Tuning a nanobody against Auraticoccus barstar

The starting design is a 120-residue nanobody modelled against barstar, a ribonuclease inhibitor from Auraticoccus. Residues are numbered sequentially along each chain, not by an antibody scheme.

Target: MSDPASLLEGTDRAAVVRALGAPQEVAEELALVGWTVAWLPPVTDLDAFYAALGEVLGRRHLGANLDALWDVLGDLTAPTVLLWPGWDELAVADPRGTARLLRVLEQRAADPGLAPVATVLL

Starting nanobody: QVQLQESGGGLVQAGGSLRLSCAASGSTLSNHVVGWYRQAPGKEREQVAGITGFNRTKYADSVKGRFTISRDNDTVYLQMNSLKPEDTAVYYCAAIEFNIGPVVPRRRYWGQGTQVTVSS

Predicted structure:
């Protein structure tokens, strides 16, 4: 099983990484290190992605757009990892929409001024 | 309702050993990520060791090679060898359950703590 080595060393650095492994096992390893794990389901369209994200993050009025994504990720105050098994189902269904989402997640992960927000694509 | 119970603390001379136990009353600890934490007076609580439901482990650098975390289905143990006065603290176990599925992550459940005192 491939591990995202930097995310398993601590919670002070974030990245968007691809990994292999059973989602339960990956979630437990990330939690062991101290990450708050936000476990996303597979989805096949952007509206479903934003609905799932809102539910997992406790944001019932999350808009389905990249500005809302940026804002909700900016509001997180604890080191958080988005664990996304089956991310490729959206990538197949909407390649451009997925690419835009991933760029925002990468930009958020690179921001040293905010609580770390990482993403693990399974 | 899951409640955690620590046991095995006490007074021991430097160089000695203790074995701590953490059990959940009314449930098992399978599918839990369990950690041992400690807090000395005037210091912040720190993680000493942790173990997943799949037996992956992590240790603080200060205890590597001296402490061993292990588990059976119902109980998580911390074997503490070569104890030093600096290990004196209240030790807590804490657990997160992951067998409920993908929902908002739950907060850690904490035990009441057990005192470990290492005399020189």
């Amino acid at each position: 099983m491939s591990d995202p080595a930097s995310l398993l060393e601590g919670t002070d650095r974030a990245a968007v990484v691809r990994a292999l492994g059973a989602p339960q096992e990956v979630a437990e390893e990330l939690a062991l290190v101290g990450w708050t794990v936000a476990w996303l389901p597979p989805v096949t369209d952007l509206d479903a992605f934003y609905a799932a994200l809102g539910e997992v993050l406790g944001r019932r009025h999350l808009g389905a757009n990249l500005d809302a994504l940026w804002d909700v990720l900016g509001d997180l105050t604890a080191p958080t990892v988005l664990l996304w098994p089956g991310w490729d189902e959206l990538a197949v269904a909407d390649p451009r929409g997925t690419a835009r989402l991933l760029r925002v997640l990468e930009q958020r992960a690179a921001d040293p001024g905010l609580a770390p927000v990482a993403t693990v694509l399974l | 309702q899951v409640q955690l119970q620590e046991s095995g603390g006490g007074l021991v001379q430097a160089g000695g050993s203790l074995r701590l136990s953490c059990a959940a009353s009314g449930s098992t600890l399978s599918n839990h990520v369990v950690g041992w934490y400690r807090q000395a007076p005037g210091k912040e609580r720190e993680q000493v060791a942790g173990i997943t439901g799949f037996n992956r482990t992590k240790y603080a650098d200060s205890v590597k090679g001296r402490f061993t975390i292990s588990r059976d289905n119902d109980t998580v143990y911390l074997q503490m060898n070569s104890l030093k006065p600096e290990d004196t603290a209240v030790y807590y176990c804490a657990a997160i359950e992951f067998n409920i599925g993908p929902v908002v992550p739950r907060r850690r459940y904490w035990g009441q703590g057990t005192q470990v005192t290492v005399s020189s």

The binder sits mainly on an acidic target helix. Its Val33 (CDR1) and Thr52 (CDR2) rest against target Glu28 and Leu32, its Phe54 covers target Gln24, Glu25 and Glu28, and its Arg56 forms a salt bridge with target Glu29. In CDR3, Phe98 lies on the same helix while Pro105 reaches the target strand at Thr36 and Val37. All structures and binding effects here are computed and would need confirming by experiment.

The first design, G50A/N99G/P102I/P105I, ranks far lower than the start and is dropped. Of these binder residues, only Pro105 had substantial contact, and the variant has no reliable pose to inspect. Removing two prolines and adding a glycine may loosen CDR3, though the mutations cannot be judged separately.

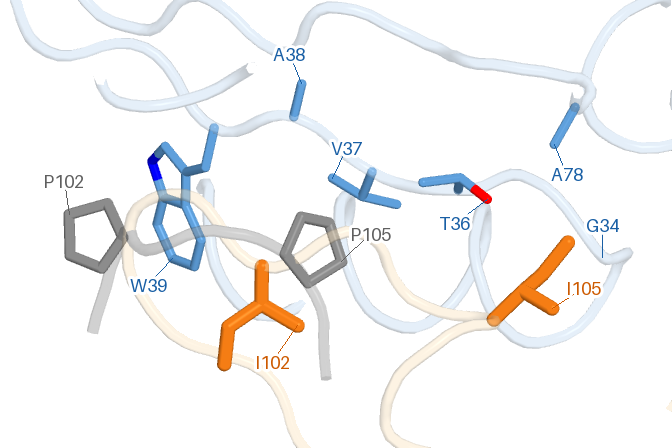
P105I and P102I laid onto the earlier pose near target Thr36, Val37 and Trp39, with old side chains gray, new ones orange and target residues blue. In every panel, a dashed line is a polar contact in that particular model; the text counts only contacts that most of the models share.

With G53S, the modelled interface improves, making this the current lead. Binder Gly53 already hydrogen-bonds to target Glu28 through its backbone. Serine keeps that bond and adds one from its hydroxyl, a good partner for a carboxylate and the likely source of the gain. Next door, binder Phe54 trades contact with target Gln24 for Glu29.

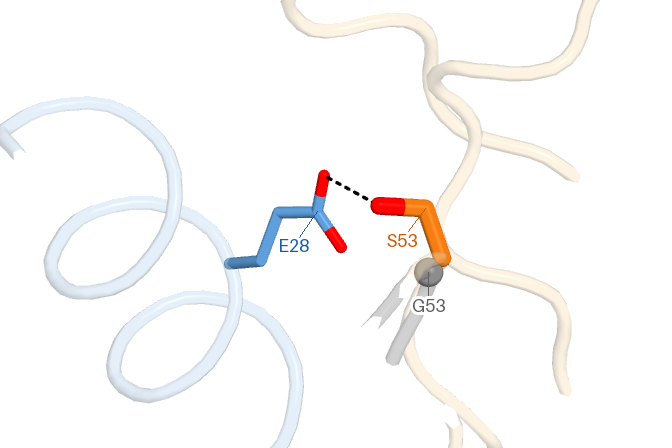
G53S beside target Glu28.

V33L/I51L/S53A is much less likely to bind, by the model, and cannot be placed with confidence. Alanine removes the hydroxyl that bonds to target Glu28, while leucine may crowd the spot where binder Val33 meets target Glu28 and Leu32. Binder Ile51 had only grazed the target.

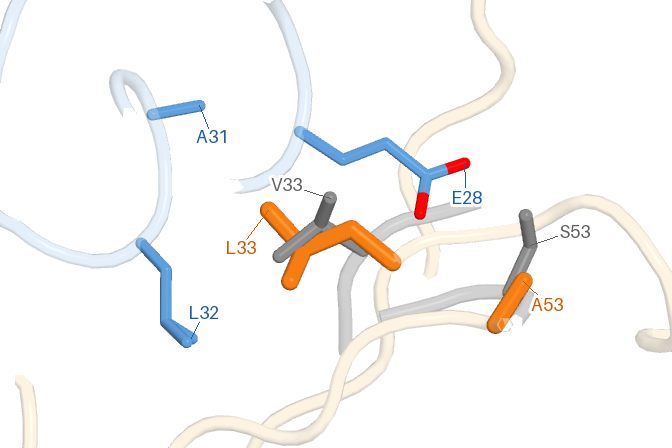
V33L and S53A near target Glu28, Ala31 and Leu32.

V33D/S53H/F54P/R56L also ranks far below the current lead. No dependable pose emerges, but the old contacts suggest reasons. Aspartate at binder position 33 would put negative charge beside target Glu28, histidine replaces the small hydrogen-bonding serine, and proline gives up the ring that covers the helix glutamates.

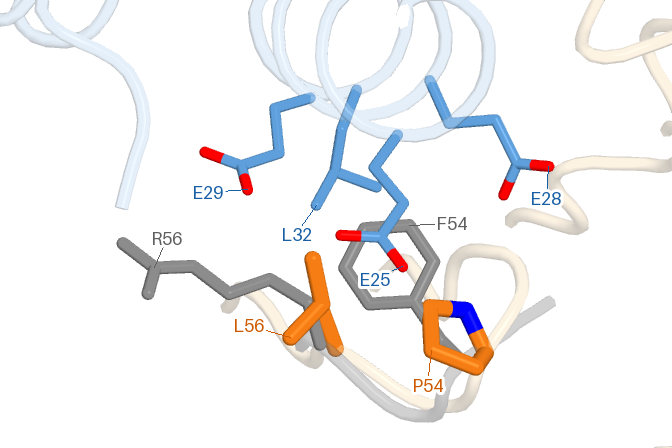
F54P and R56L laid onto the earlier pose, with target Glu25, Glu28, Glu29 and Leu32.

H32N/F54Y/K58F/R106K is expected to hurt badly. Binder His32 and Arg106 had only marginal contacts, whereas Phe54 lay along the helix and Lys58 leaned on target Leu32. Several of these swaps look mild, and without a trustworthy pose the contacts do not explain the drop.

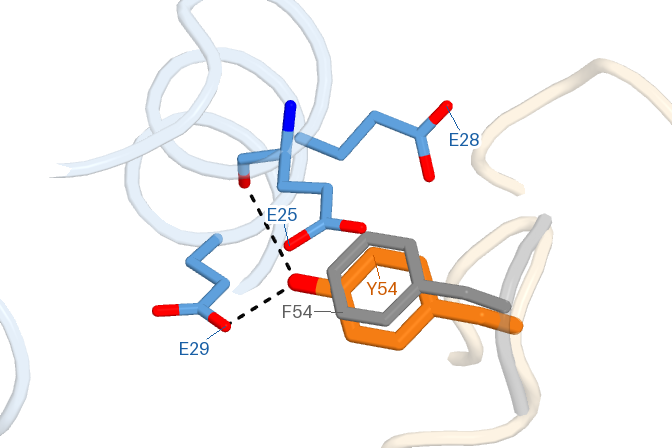
F54Y near target Glu25, Glu28 and Glu29.

Under S53F/F54W/K58L, the modelled interface deteriorates sharply and the binder's position becomes uncertain. Phenylalanine cannot supply serine's side-chain bond to target Glu28, and two large neighbouring rings may be more than CDR2 can fit against the helix.

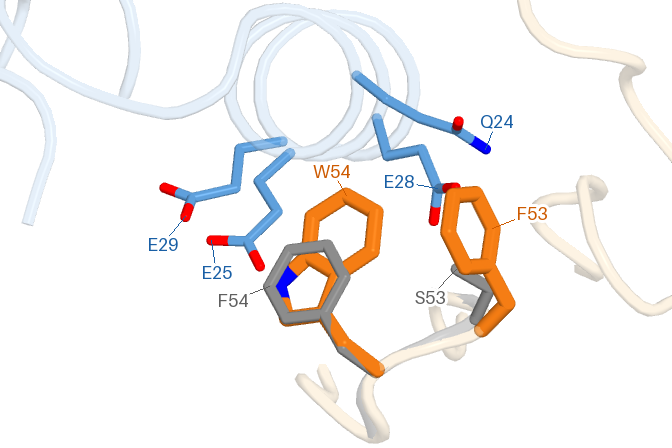
F54W and S53F laid onto the earlier pose, with target Gln24, Glu25, Glu28 and Glu29.

F98A ranks about level with the current lead and is not kept. Binder Phe98 touches target Gln24, Ala27, Glu28, Ala31 and Val37, and alanine retains only Glu28. Apparently a side chain can touch a broad surface while adding little net benefit.

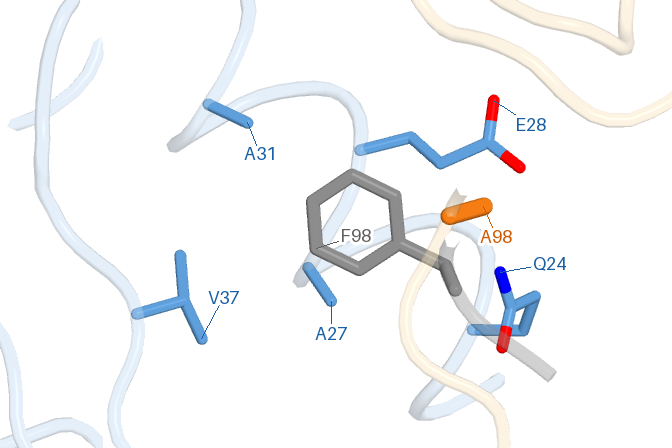
F98A among target Gln24, Ala27, Glu28, Ala31 and Val37.

N99R/I100Y/V104S/R106S ranks higher and becomes the current lead. Binder Ile100 had no consistent contact, but tyrosine there lies against target Trp39. Where binder Arg106 merely brushed target Val37, serine makes a backbone-to-backbone hydrogen bond and also bonds to that residue's backbone through its side chain. Binder Ile96 gains contact with target Ala31, while the new Arg99 and Ser104 touch only lightly. Aromatic packing and pairing with the strand plausibly explain the gain, though no mutation is isolated.

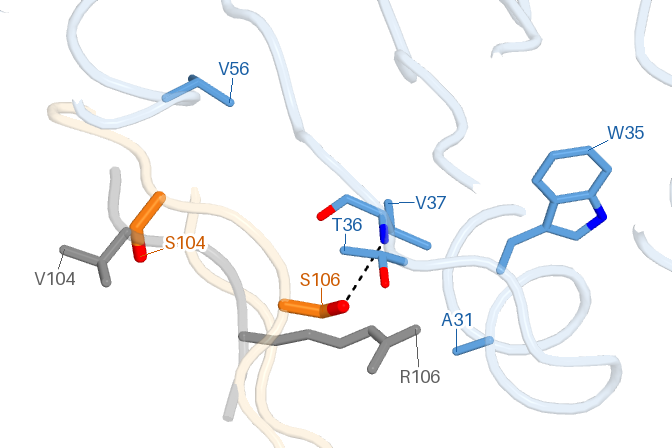
R106S and V104S near target Thr36, Val37 and Val56.

F54R/R99Q/S106I ranks far lower. Binder Arg54 gains a salt bridge to target Glu25 but gives up phenylalanine's contact with Glu28 and Glu29. Binder Ile106 touches target Val37 without serine's hydrogen bonds, and position 99 stays peripheral. The contact between binder Ile96 and target Ala31 also goes. A new charge pair seems unable to repay these losses.

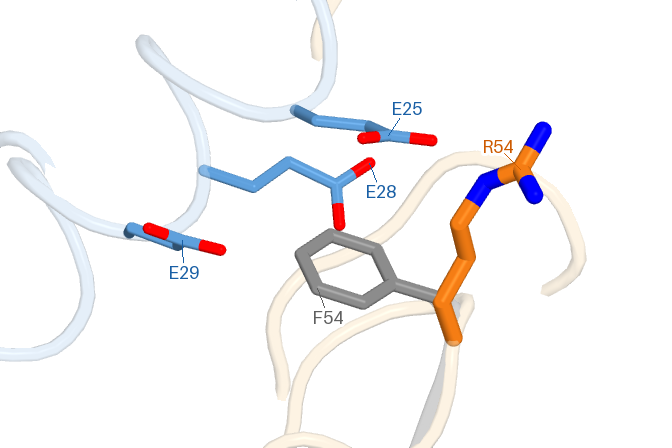
F54R beside target Glu25, Glu28 and Glu29.

H32Y is expected to hurt. Binder His32 only skims target Glu28, and tyrosine makes no lasting contact, so the interface offers little explanation. An effect on loop shape is possible.

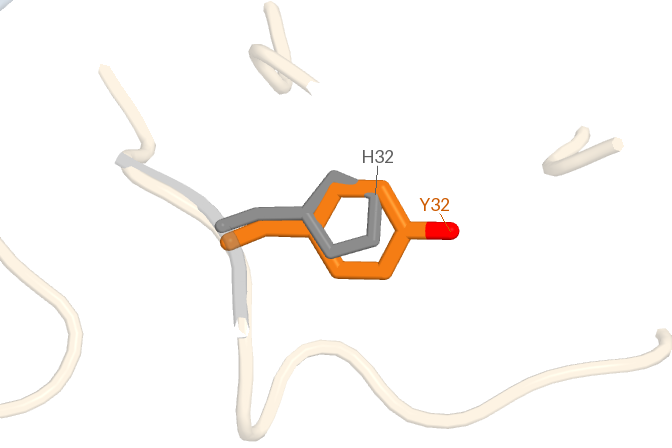
H32Y, with no target residue close enough to draw.

T52F/S53G/Y100W/S106A makes binding much less likely, by the model, and leaves no credible pose. It strips the binder hydroxyls that bond to target Glu28 and Val37. It also enlarges binder Thr52, which sits against target Glu28 and Leu32, and binder Tyr100, which meets target Trp39. Lost bonds and crowding could both contribute.

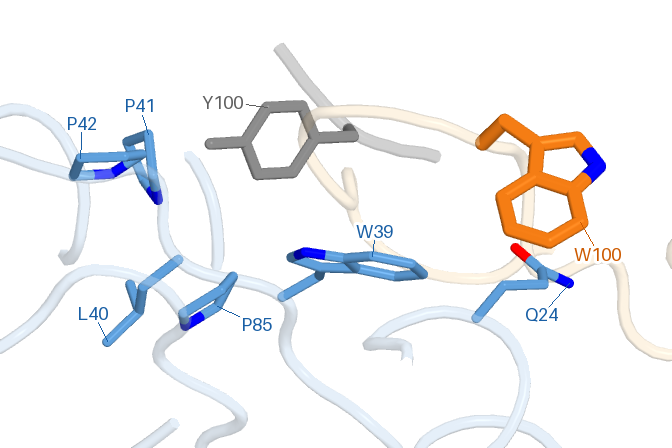
Y100W laid onto the earlier pose near target Gln24, Trp39 and Pro85.

P105R leaves the ranking essentially unchanged, so the current lead stays. Binder Pro105 rests on target Val56, whereas arginine reaches Thr36 and Leu57. Binder Val103 picks up target Pro41 and Glu55, and binder Ser104 pairs its backbone with target Trp39. These extra contacts bring no clear predicted benefit, perhaps because proline's rigidity is lost.

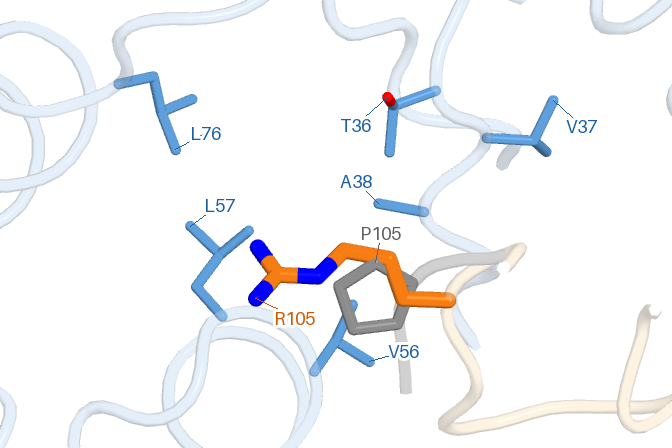
P105R near target Thr36, Val56 and Leu57.

With T52S/R56L/S106T, the modelled interface deteriorates greatly. Binder Ser52 hardly reaches target Glu28 and Leu32. Binder Leu56 touches target Glu29 and Leu32 but cannot form arginine's salt bridge, and binder Phe54 loses Glu29. At binder position 106, threonine fails to keep the bonds to target Val37 despite its hydroxyl, so its branched shape may fit poorly. Any of these changes could matter.

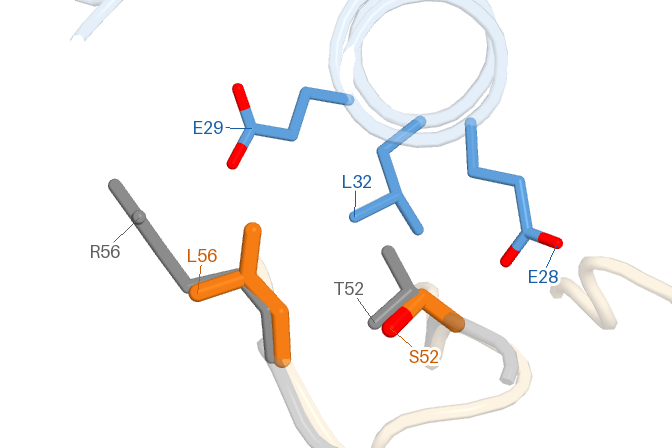
R56L and T52S beside target Glu28, Glu29 and Leu32.

F98A, now made on the current lead with its altered CDR3, again ranks about the same and is not adopted. Alanine loses the ring's contacts with target Ala31, Val37 and Trp39, keeps Ala27 and Glu28, and gains a backbone hydrogen bond to Gln24, which may offset the loss.

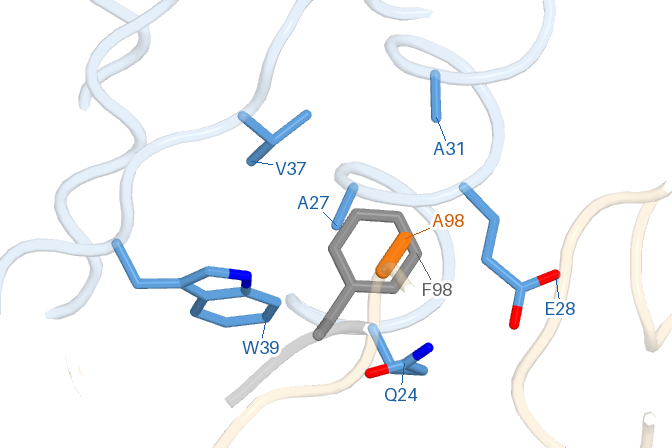
F98A with target Gln24, Ala27, Glu28, Val37 and Trp39.

F98A/P102G/P105R is more likely to bind, by the model, and becomes the current lead. Binder Arg105 lies against target Thr36, Ala38 and Leu57 and hydrogen-bonds to the backbone of Val56 and Leu57. These end a helix, where free carbonyls typically suit arginine. Binder Ala98 and Tyr100 make backbone bonds to target Gln24, binder Arg99 makes one to target Trp39, and binder Val103 meets target Pro41. F98A and P105R were each neutral alone. The new Gly102 scarcely touches the target but may let the loop settle; as it is never tested alone, its effect cannot be separated from the combination.

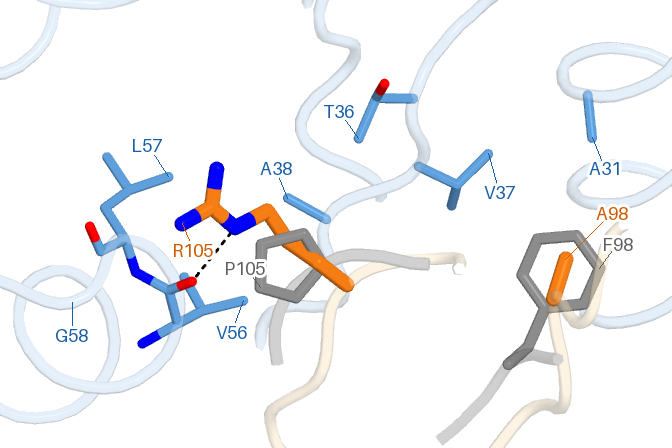
F98A and P105R with target Ala31, Thr36, Ala38, Val56 and Leu57.

S106G ranks lower. Glycine preserves the backbone pairing with target Val37 but loses serine's side-chain bond and packing there. Binder Ile96, Val103 and Arg105 also lose some packing, although Ala98 gains some. This single mutation suggests that the serine side chain itself helps seat CDR3.

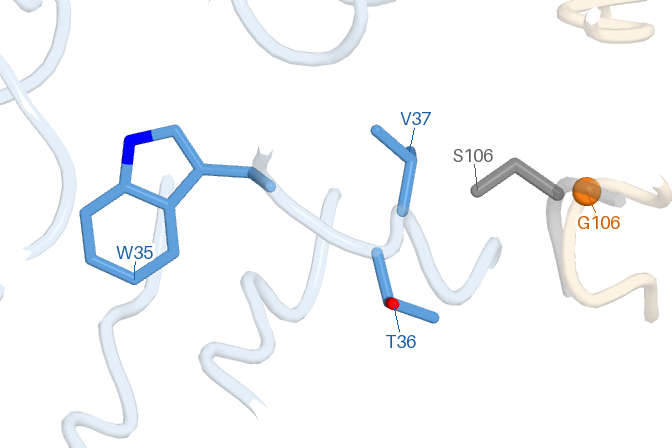
S106G beside target Trp35, Thr36 and Val37.

F54G is expected to hurt as well. Binder Phe54 spans target Glu25, Glu28 and Glu29, while glycine only grazes Glu28. Glutamates have nonpolar stems beneath their charged tips, and covering those is probably the ring's contribution.

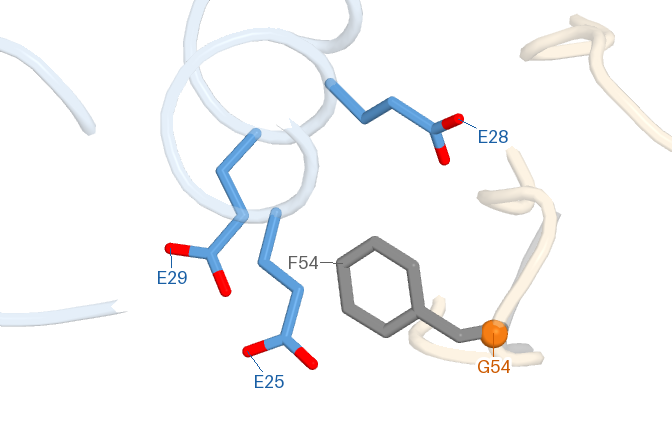
F54G near target Glu25, Glu28 and Glu29.

The best design overall carries G53S/F98A/N99R/I100Y/P102G/V104S/P105R/R106S. It ranks far higher than the start, and its predicted interface is moderately confident.

Final nanobody: QVQLQESGGGLVQAGGSLRLSCAASGSTLSNHVVGWYRQAPGKEREQVAGITSFNRTKYADSVKGRFTISRDNDTVYLQMNSLKPEDTAVYYCAAIEARYGGVSRSRRYWGQGTQVTVSS

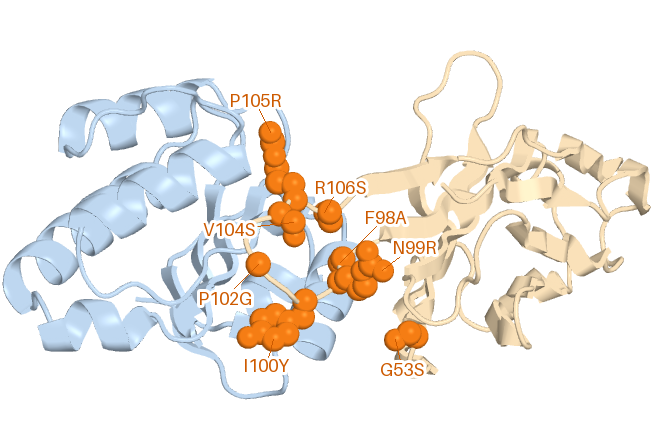
The final complex, with the target pale blue, the binder pale orange and side chains that differ from the start as orange spheres.

The predictions favor a binder that holds both the acidic helix and the neighbouring strand. On the helix, they favor a small hydroxyl at binder position 53 for target Glu28 and phenylalanine at binder position 54 across the glutamates, both supported by single mutations. Binder Val33 and Thr52 provide compact packing on target Glu28 and Leu32, and binder Arg56 pairs with target Glu29, though these are changed only in groups.

Along the strand, they favor serine at binder position 106 for the backbone of target Val37. As parts of combinations, they also favor binder Tyr100 against target Trp39, the Ser104 backbone paired with that same residue, and Arg105 reaching target Val56 and Leu57, alongside small residues at binder positions 98 and 102. The modelled results argue against removing the serine hydroxyls at 53 and 106, replacing binder His32 with tyrosine and, less certainly, putting bulky rings at 52 or 53, branched residues at 106, or negative charge beside target Glu28.